# Worked Trials: A Nanobody Against an Anaerobic Ribonucleoside-Triphosphate Reductase-Activating Protein

The target is an anaerobic ribonucleoside-triphosphate reductase-activating protein from Clostridia, possibly a single domain of it.

Target sequence: MEERVYVRLSGIAYESLVNGPGIRRVLFSQGCKHNCKGCFNPDTHCFDGGKEFAADDLVKDILQNPMLRGVTFSGGDPLEQADKFAYIASKLKSKGLNIWCYTGYTFEYIIENSHKHKGWKELLDNINVLVDGKFQIENKVEGLRFRGSSNQRIIDVKKSMVSGDVITLDY

Starting nanobody, the binder (both chains are numbered sequentially as shown): QVQLVESGGGLVQAGDSLRLSCAASGRLFGIYLMGWFRQAPGKERERVASIRVFKGTTDYADSVKGRFTISRDNAKRTLYLQMNTLKPEDTAVYYCAARDITGETYWGQGTQVTVSS

Structure prediction before any mutation:
Amino acid sequence: MEERVYVRLSGIAYESLVNGPGIRRVLFSQGCKHNCKGCFNPDTHCFDGGKEFAADDLVKDILQNPMLRGVTFSGGDPLEQADKFAYIASKLKSKGLNIWCYTGYTFEYIIENSHKHKGWKELLDNINVLVDGKFQIENKVEGLRFRGSSNQRIIDVKKSMVSGDVITLDY
Amino acid sequence: QVQLVESGGGLVQAGDSLRLSCAASGRLFGIYLMGWFRQAPGKERERVASIRVFKGTTDYADSVKGRFTISRDNAKRTLYLQMNTLKPEDTAVYYCAARDITGETYWGQGTQVTVSS
Repeated sequence: MEERVYVRLSGIAYESLVNGPGIRRVLFSQGCKHNCKGCFNPDTHCFDGGKEFAADDLVKDILQNPMLRGVTFSGGDPLEQADKFAYIASKLKSKGLNIWCYTGYTFEYIIENSHKHKGWKELLDNINVLVDGKFQIENKVEGLRFRGSSNQRIIDVKKSMVSGDVITLDY
Repeated sequence: QVQLVESGGGLVQAGDSLRLSCAASGRLFGIYLMGWFRQAPGKERERVASIRVFKGTTDYADSVKGRFTISRDNAKRTLYLQMNTLKPEDTAVYYCAARDITGETYWGQGTQVTVSS
């Protein structure tokens, strides 16, 4: 008997234009260990908040909308539920959807500590783009696309993992 | 599978310099840490120097600080160890190592460095 995978979300944006390129479903993770001043999603920091969703139901609903270019993981920090988001990402990637993930961790930290954290490697294996770094109000820049402060990076995960350099994308 | 091949070892005199190279090939996916280790006969393998691939920061064993420099040429997929002011106690087989995102460590076959007094 297969045990169902559940993920805790603070919310869902069904069709967003501001969380990555094209029309995207956004899954807002509940739970965050970061305490960023001026954080866009402060209500997502409590690990007890939000609602549980069956991952397979989320995937099914996402795949029923042909207008979606991709899916974005955001909210608190998806890395706190990385195994759950990796599962979702793997199912969506196999259907050709583009996957973005926002995190307050840096790419370097995630890579170096993946062997210590359930699901981190699997999540990196199954997403296309990582937007890393904590939002920093002191580094806020108006007009940045898909990020709020200049310290954040939009990273091509596969190219970075292959090259040994952090490869960023422009928008 | 990651393949590491060391070169540049040899016999030198105390005070000389030597540069080791490590050519990396194969599936170079998620390598985040590279380094040089050495093993003298009858002794345990010890870390000499390491470099964090994405951060670029380096770390050295106390016995080689100031004398050895680790560096990486990403375009050539090559790791280097510049060894200056060599001493007889630096005599060992030197191994290149790489660690990937799963925590797996890959080793080269080693290159002999012998420092005569």

All structures and binding outcomes here are computed predictions, not measurements.

## Trial 1: Gly30Ile + Ile101Leu

Problem: Gly30 sits in the binder's first binding loop, CDR1, and Ile101 in its third, CDR3. Would the Gly30Ile + Ile101Leu variant bind the target better or worse than the working design, which for now is the starting nanobody?

Solution: Much worse, according to the prediction. Gly30 starts with a backbone-to-backbone hydrogen bond to the target's Met161, and Ile30 has no steady contact. Ile101 packs against the target's Ile111, Ser114, Lys121 and Met161. Leu101 keeps only Lys121 as a packing partner, although its backbone now hydrogen-bonds to Ser114 and His115. The likely cost is lost nonpolar packing plus the lost Met161 bond, but the pair cannot say which matters more. The working design stays as it is.

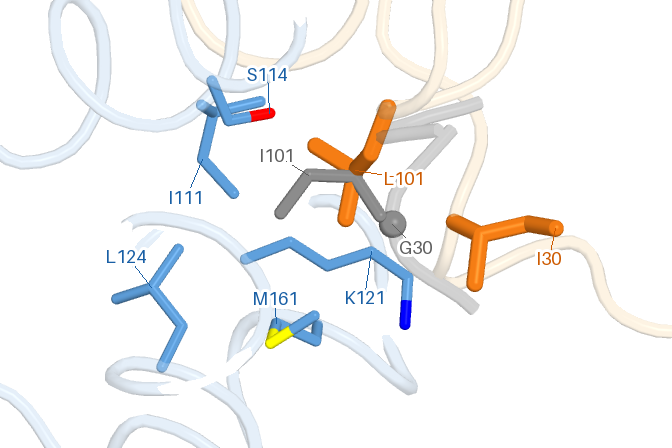
Close-up of Gly30Ile + Ile101Leu, with old side chains in gray, new ones in orange, and the target's Ile111, Ser114, Lys121, Leu124 and Met161 in blue. The close-ups each come from a single predicted structure, whose polar contacts are dashed; some don't hold up in repeat predictions, and the text doesn't count them.

## Trial 2: Tyr32Phe + Lys55Arg

Problem: Tyr32 is in CDR1 and Lys55 in CDR2, the second binding loop. Could you give a best estimate of whether Tyr32Phe + Lys55Arg strengthens, weakens or preserves binding to the target?

Solution: It strengthens binding, by this computed estimate. The contacts at both positions hardly change. Phe32 still packs on the target's Ile111 and Glu112, and Arg55, like Lys55, packs on Glu108 and Glu112 and forms a salt bridge with Glu112. Elsewhere, the binder's Arg52 loses its packing on Glu112, and its Arg77 loses a hydrogen bond to the backbone of Val162. The contacts therefore don't explain the gain, and the pair doesn't show which mutation brings it. Both are carried forward into the working design.

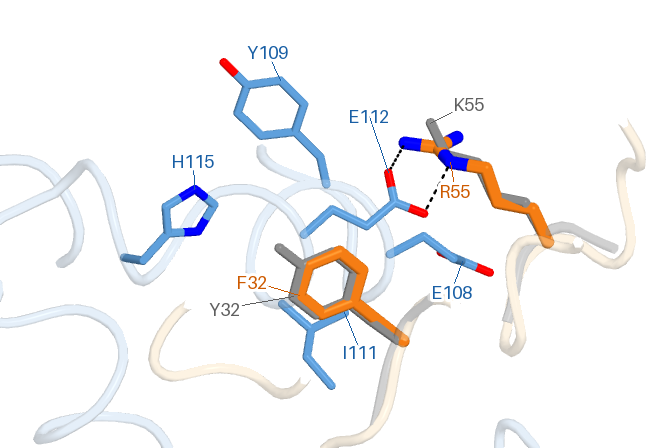
Close-up of Tyr32Phe + Lys55Arg, with the target's Glu108, Tyr109, Ile111, Glu112 and His115.

## Trial 3: Gly103Phe

Problem: Gly103 lies in CDR3. Is the Gly103Phe variant a stronger binder than the working design?

Solution: No, the two are predicted to be about equal. Gly103 has only marginal contact with the target's His115, whereas Phe103 packs against it. The backbone of the binder's Ile101 also gains a hydrogen bond to Ser114. These additions bring no predicted benefit, so extra contact at this spot seems to be worth little. The working design keeps Gly103.

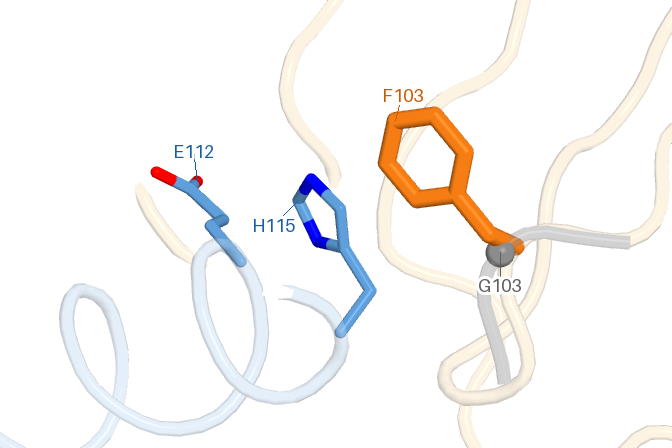
Close-up of Gly103Phe, with the target's Glu112 and His115.

## Trial 4: Phe54Ile

Problem: Phe54 is in CDR2. Where does the Phe54Ile variant stand relative to the working design in terms of binding the target?

Solution: Far behind it, the model predicts. Phe54 packs against six target residues: Phe107, Ile111, Ser160, Gly164, Asp165 and Val166. With Ile54 the model cannot place the binder reliably, so there are no new contacts to compare. Isoleucine is nonpolar too, but smaller and not aromatic, which suggests that this site needs more than greasiness. Phe54 stays.

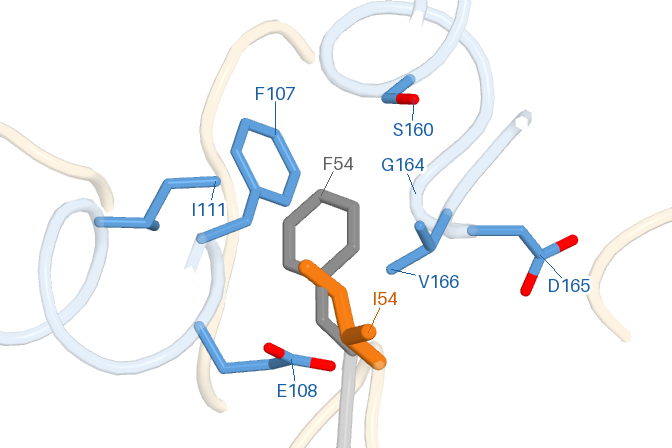
Close-up of Phe54Ile, with the target's Phe107, Glu108, Ile111, Ser160, Gly164, Asp165 and Val166.

## Trial 5: Phe32Leu + Ile101Met

Problem: One mutation is in CDR1 and the other in CDR3. Is Phe32Leu + Ile101Met harmful or helpful to the complex with the target?

Solution: Harmful, and severely so, in the prediction. Phe32 packs on the target's Ile111 and Glu112, while Ile101 packs on Ile111, Ser114, Lys121 and Met161. The variant has no dependable modelled position on the target, so the replacement contacts are unknown. Both new side chains are nonpolar but flexible, and neither is aromatic; that may matter at position 32, though the pair cannot assign the blame. Neither mutation is kept.

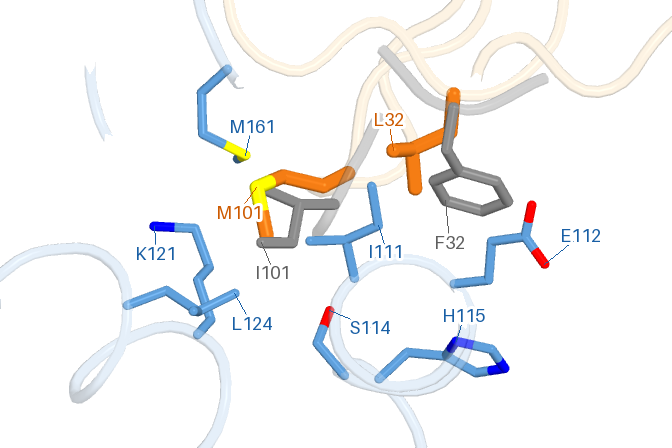
Close-up of Phe32Leu + Ile101Met, with the target's Ile111, Glu112, Ser114, His115, Lys121, Leu124 and Met161.

## Trial 6: Arg99Tyr

Problem: Arg99 is in CDR3. Would the Arg99Tyr variant bind the target better or worse than the working design?

Solution: Worse, by prediction. In the working design Arg99 hydrogen-bonds to the target's His115, and Tyr99 makes no lasting contact there. The binder's Asn74 also loses a hydrogen bond to the backbone of Ser163. The loss of polar contacts is a plausible reason for the decline. Arg99 remains.

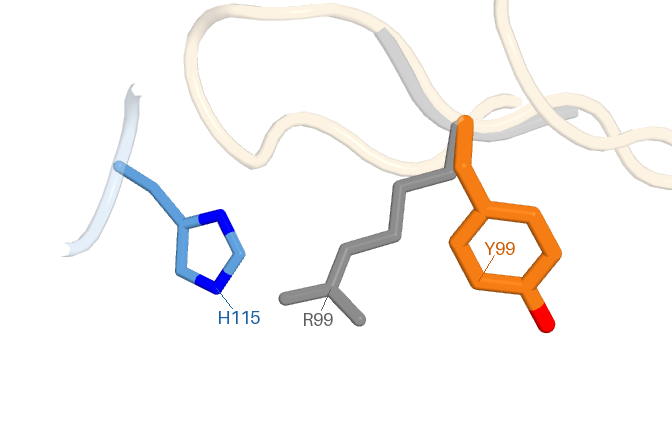
Close-up of Arg99Tyr, with the target's His115.

## Trial 7: Gly30Trp + Thr102His

Problem: This trial returns to Gly30 in CDR1 and adds a mutation at Thr102 in CDR3. What is the best estimate: does Gly30Trp + Thr102His strengthen, weaken or preserve binding to the target?

Solution: It weakens binding greatly, by this computed estimate. Trp30 packs on the target's Leu124, Asp125 and Met161, but Gly30's backbone hydrogen bond to Met161 is gone. His102 packs on Lys121 just as Thr102 does. Other binder residues even gain contacts: Arg52 with Glu112, Phe54 with Met161, and the backbone of Ile101 with Ser114. Added contact evidently doesn't rescue this pair, and the bulk at position 30 is a reasonable suspect, though not an isolated one. The working design is unchanged.

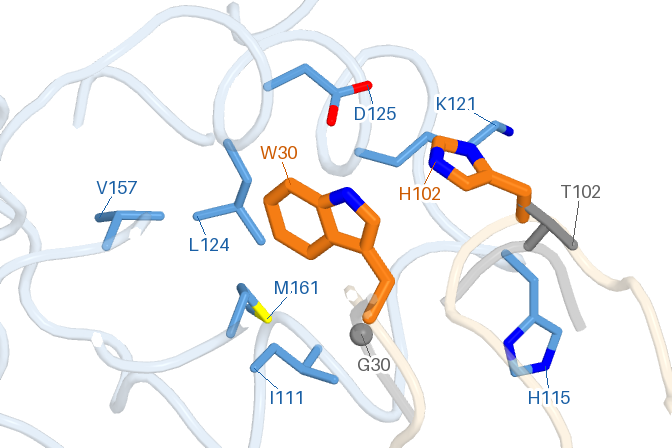
Close-up of Gly30Trp + Thr102His, with the target's Ile111, His115, Lys121, Leu124, Asp125, Val157 and Met161.

## Trial 8: Phe54Asn

Problem: Phe54 in CDR2 is tested again, this time with a polar replacement. Is the Phe54Asn variant a stronger binder than the working design?

Solution: No, it is predicted to be far weaker. Phe54's broad packing, from the target's Phe107 and Ile111 across to Val166, has no reliable counterpart, because the model finds no trustworthy placement for the variant. Asparagine is small and polar, so it is unlikely to replace an aromatic ring among these residues. Phe54 stays once more.

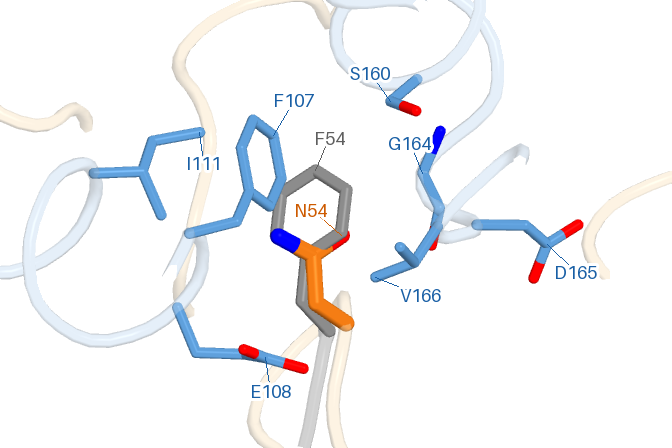
Close-up of Phe54Asn, the variant laid onto the earlier design's pose, with the target's Phe107, Glu108, Ile111, Ser160, Gly164, Asp165 and Val166.

## Trial 9: Phe29Leu

Problem: Phe29 is in CDR1, next to Gly30. Where does the Phe29Leu variant stand relative to the working design in terms of binding the target?

Solution: Roughly level with it, in the prediction. Leu29 packs on the target's Met161 and Val162, the same two residues that Phe29 touches. The binder's Asn74 loses a hydrogen bond to the backbone of Ser163, with no clear predicted penalty. A smaller nonpolar side chain appears to be enough here. With no gain to keep, the working design retains Phe29.

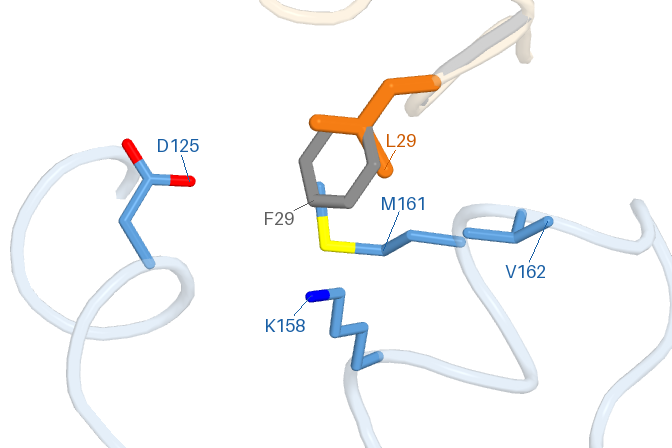
Close-up of Phe29Leu, with the target's Asp125, Lys158, Met161 and Val162.

## Trial 10: Ile101Tyr

Problem: Ile101 in CDR3 is exchanged on its own for a larger, aromatic residue. Is Ile101Tyr harmful or helpful to the complex with the target?

Solution: Helpful, the model predicts. Ile101 packs on the target's Ile111, Ser114, Lys121 and Met161. Tyr101 keeps all of these packing partners except Ser114, adds Asp125, and also hydrogen-bonds to Asp125. Its backbone hydrogen-bonds to Ser114 and His115. Those backbone bonds also appear in trial 1, in a variant that does badly, so the tyrosine side chain, both aromatic and polar, is the likelier source of the gain. Ile101Tyr joins Tyr32Phe and Lys55Arg in the working design.

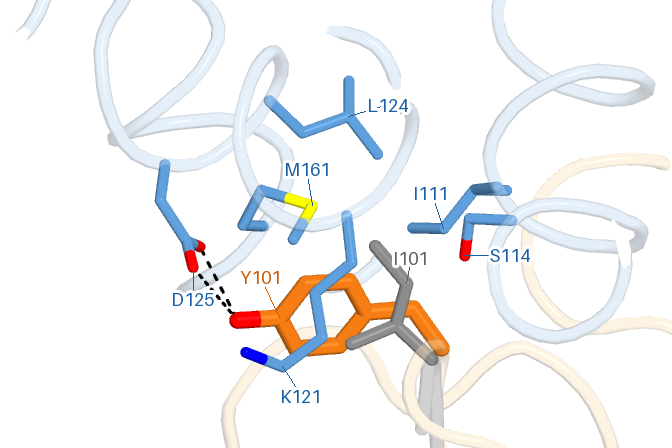
Close-up of Ile101Tyr, with the target's Ile111, Ser114, Lys121, Leu124, Asp125 and Met161.

## Trial 11: Phe32Leu + Arg99Gly

Problem: Phe32Leu comes back, now paired with Arg99Gly in CDR3. Would this variant bind the target better or worse than the working design?

Solution: Much worse, by prediction. Phe32 packs on the target's Ile111 and Glu112, while Arg99 now has only slight contact with His115. The variant has no reliable modelled placement, so its own contacts can't be read. Since Arg99 has little to lose here, Phe32Leu may be the heavier burden, but this remains an inference from a pair. Both mutations are dropped.

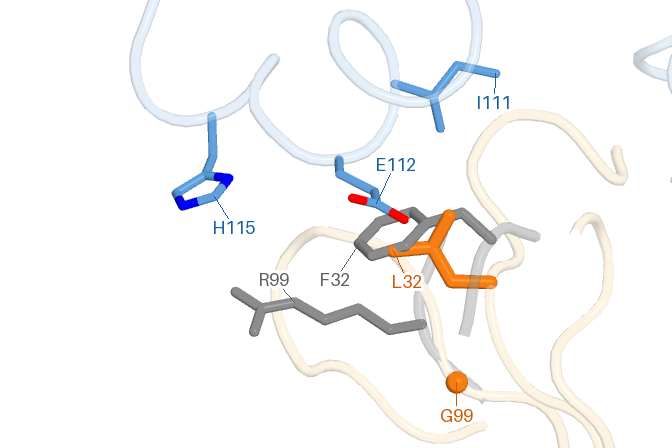
Close-up of Phe32Leu + Arg99Gly, with the target's Ile111, Glu112 and His115.

## Trial 12: Phe29Ala

Problem: Phe29 in CDR1 is cut back to a very small side chain. Does Phe29Ala strengthen, weaken or preserve binding to the target, as a best estimate?

Solution: It approximately preserves binding, by this computed estimate. Phe29 packs on the target's Met161 and Val162, and Ala29 keeps only Val162. Together with trial 9, this suggests that the aromatic ring at position 29 contributes little. The working design still carries Phe29.

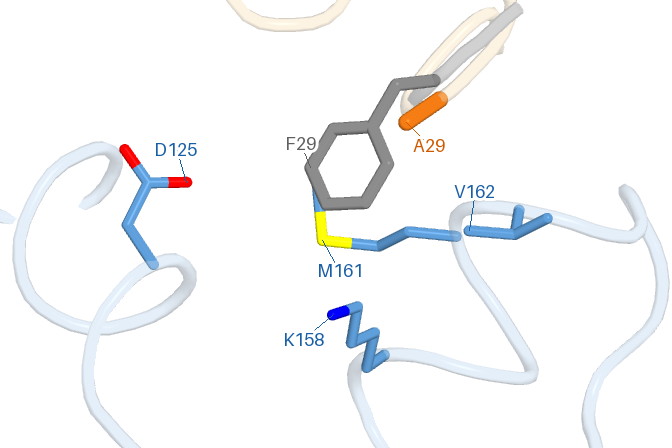
Close-up of Phe29Ala, with the target's Asp125, Lys158, Met161 and Val162.

## Trial 13: Gly103Pro

Problem: Gly103 in CDR3 is revisited with a rigid residue. Is the Gly103Pro variant a stronger binder than the working design?

Solution: No, it is predicted to be about equivalent. Pro103 packs on the target's His115, which Gly103 scarcely meets, but the backbone hydrogen bond between the binder's Tyr101 and His115 disappears. The gain and the loss may offset each other. Gly103 stays.

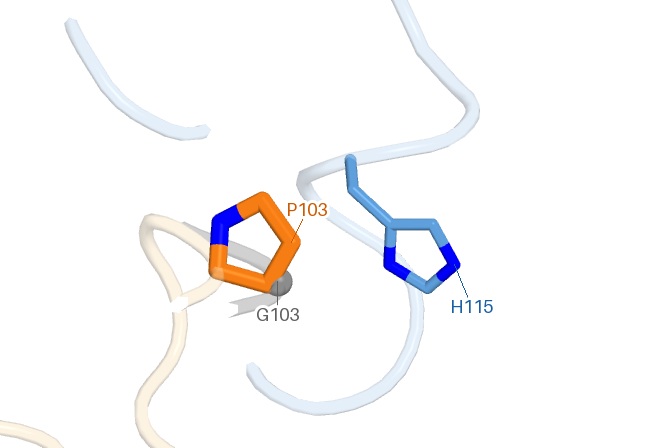
Close-up of Gly103Pro, with the target's His115.

## Trial 14: Tyr101Asp

Problem: Tyr101, the CDR3 residue introduced in trial 10, is replaced by an acidic one. Where does the Tyr101Asp variant stand relative to the working design in terms of binding the target?

Solution: Far behind it, in the prediction. Asp101 keeps the backbone hydrogen bond to the target's Ser114 and packing on Lys121, and it gains a salt bridge with Lys121. It loses packing on Ile111, Asp125 and Met161, along with the hydrogen bonds to Asp125 and His115. It also brings a negative charge close to Asp125, which is negative too. Repulsion and lost packing plausibly outweigh the new salt bridge. Tyr101 stays.

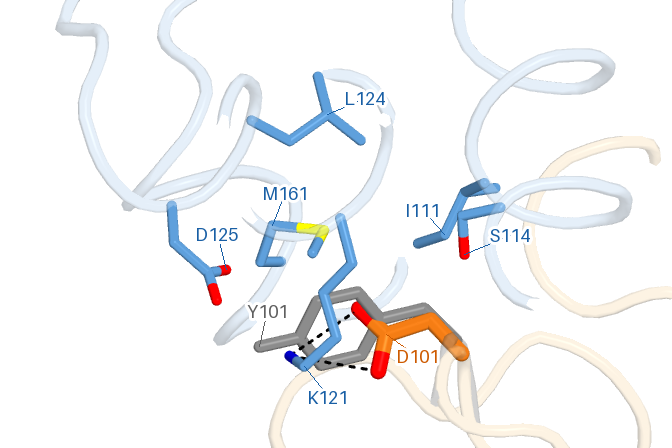
Close-up of Tyr101Asp, with the target's Ile111, Ser114, Lys121, Leu124, Asp125 and Met161.

## Trial 15: Phe32Arg

Problem: Phe32 in CDR1 gives way to a positively charged residue, with no second mutation. Is Phe32Arg harmful or helpful to the complex with the target?

Solution: Harmful, by a large predicted margin. Arg32 still packs on the target's Ile111 and Glu112 and even adds a salt bridge with Glu112. Meanwhile, the binder's Phe54 loses Val166, and its Arg55 loses its packing on Glu112. Glu112 already has positively charged partners in the binder, so another charge may add little while giving up the aromatic ring. Phe32 remains.

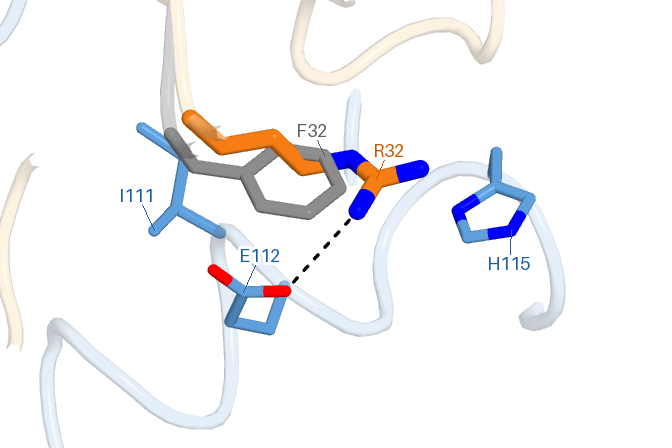
Close-up of Phe32Arg, with the target's Ile111, Glu112 and His115.

## Trial 16: Phe29Met + Gly30Leu

Problem: Two neighbors in CDR1 change together. Would the Phe29Met + Gly30Leu variant bind the target better or worse than the working design?

Solution: Much worse, the model predicts. Met29 has only a faint contact with the target's Met161 and none with Val162. Leu30 packs on Met161, but Gly30's backbone hydrogen bond to that residue is lost. The binder's Leu28 and Arg77 both gain contacts with Val162, while Phe54 loses Ser160. Position 29 tolerates leucine and alanine, so Gly30Leu is the stronger suspect, though it is never tested alone. The working design keeps both original residues.

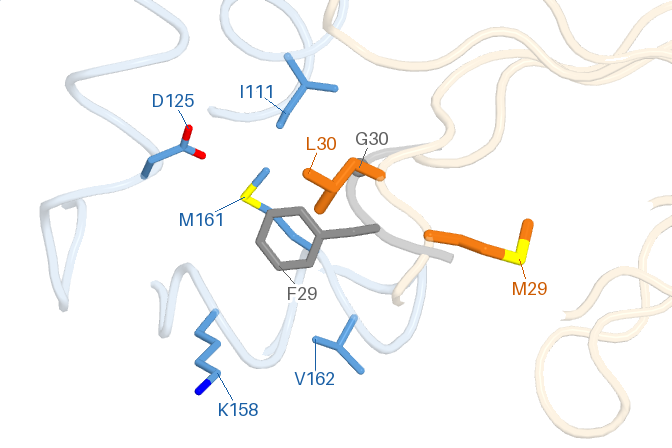
Close-up of Phe29Met + Gly30Leu, with the target's Ile111, Asp125, Lys158, Met161 and Val162.

## Trial 17: Leu28Phe + Phe54Glu

Problem: Leu28 is in CDR1 and Phe54 in CDR2. Does Leu28Phe + Phe54Glu strengthen, weaken or preserve binding to the target, as a best estimate?

Solution: It weakens binding greatly, by this computed estimate. Leu28 only grazes the target's Met161 and Val162, whereas Phe54 has its wide packing surface. No dependable placement emerges for the variant. Glutamate would set a negative charge near the target's Asp165, a likely problem, but the share owed to Leu28Phe is unknown. Neither mutation is carried forward.

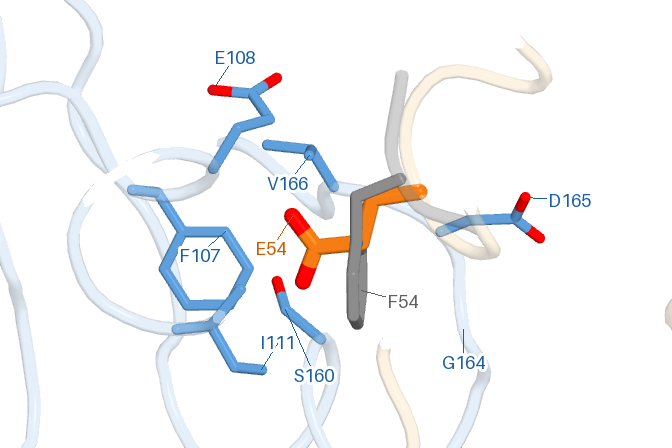
Close-up of Phe54Glu, the variant laid onto the earlier design's pose, with the target's Phe107, Glu108, Ile111, Ser160, Gly164, Asp165 and Val166.

## Trial 18: Arg55Tyr

Problem: Arg55, the CDR2 residue introduced in trial 2, is replaced by an uncharged aromatic one. Is the Arg55Tyr variant a stronger binder than the working design?

Solution: No, it is predicted to be weaker. Tyr55 still packs on the target's Glu108 and Glu112, but the salt bridge with Glu112 is gone. The binder's Phe54 gains contact with Glu108 and loses Val166. Losing a positive charge beside two acidic residues is the likely reason. Arg55 stays.

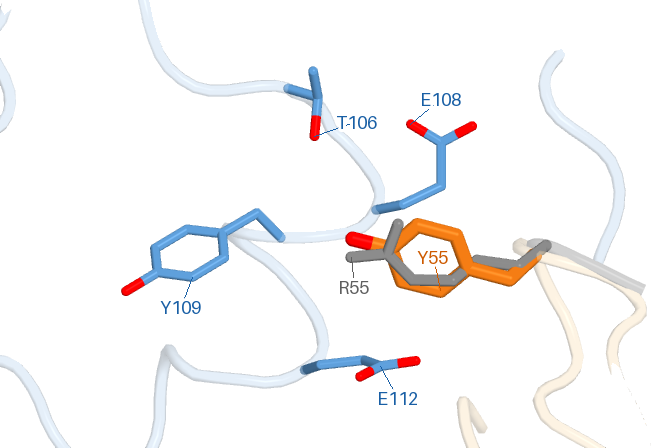
Close-up of Arg55Tyr, with the target's Thr106, Glu108, Tyr109 and Glu112.

## The Final Design

The best design overall is the starting nanobody with Tyr32Phe, Lys55Arg and Ile101Tyr. It is predicted to bind much more strongly than the start.

Final sequence: QVQLVESGGGLVQAGDSLRLSCAASGRLFGIFLMGWFRQAPGKERERVASIRVFRGTTDYADSVKGRFTISRDNAKRTLYLQMNTLKPEDTAVYYCAARDYTGETYWGQGTQVTVSS

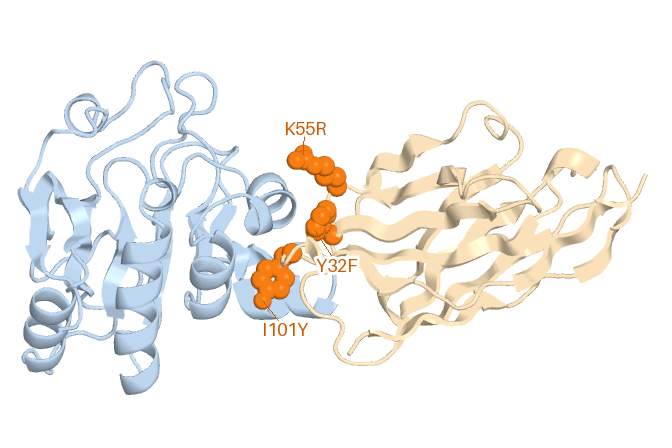
The whole final complex, with the target in pale blue, the binder in pale orange, and the side chains that differ from the start as orange spheres.

## What This Target Wants From a Binder

The predictions favor a large aromatic residue at position 54, set among the target's Phe107, Ile111, Ser160, Gly164, Asp165 and Val166. Isoleucine and asparagine each fail there alone, and glutamate fails alongside a second mutation.

Position 32 also favors an aromatic residue, against Ile111 and Glu112. Arginine fails there by itself; leucine fails twice, but always in a pair. At position 101, tyrosine suits the mixed surroundings of Ile111, Lys121, Asp125 and Met161, and an acidic residue is best avoided. Leucine and methionine also do poorly at 101, though only in pairs.

Position 55 favors a positive charge facing Glu108 and Glu112. Arginine outdoes tyrosine there, but its advantage over lysine is never separated from Tyr32Phe.

Glycine looks safest at position 30, where its backbone bonds to Met161. All three larger replacements do badly, each with a partner mutation. Arginine is preferable to tyrosine at position 99. Positions 29 and 103 are more forgiving and offer little predicted gain from the single mutations tried.

The broader lesson is that new contacts alone don't predict success: several variants gain packing or a salt bridge and still fall behind.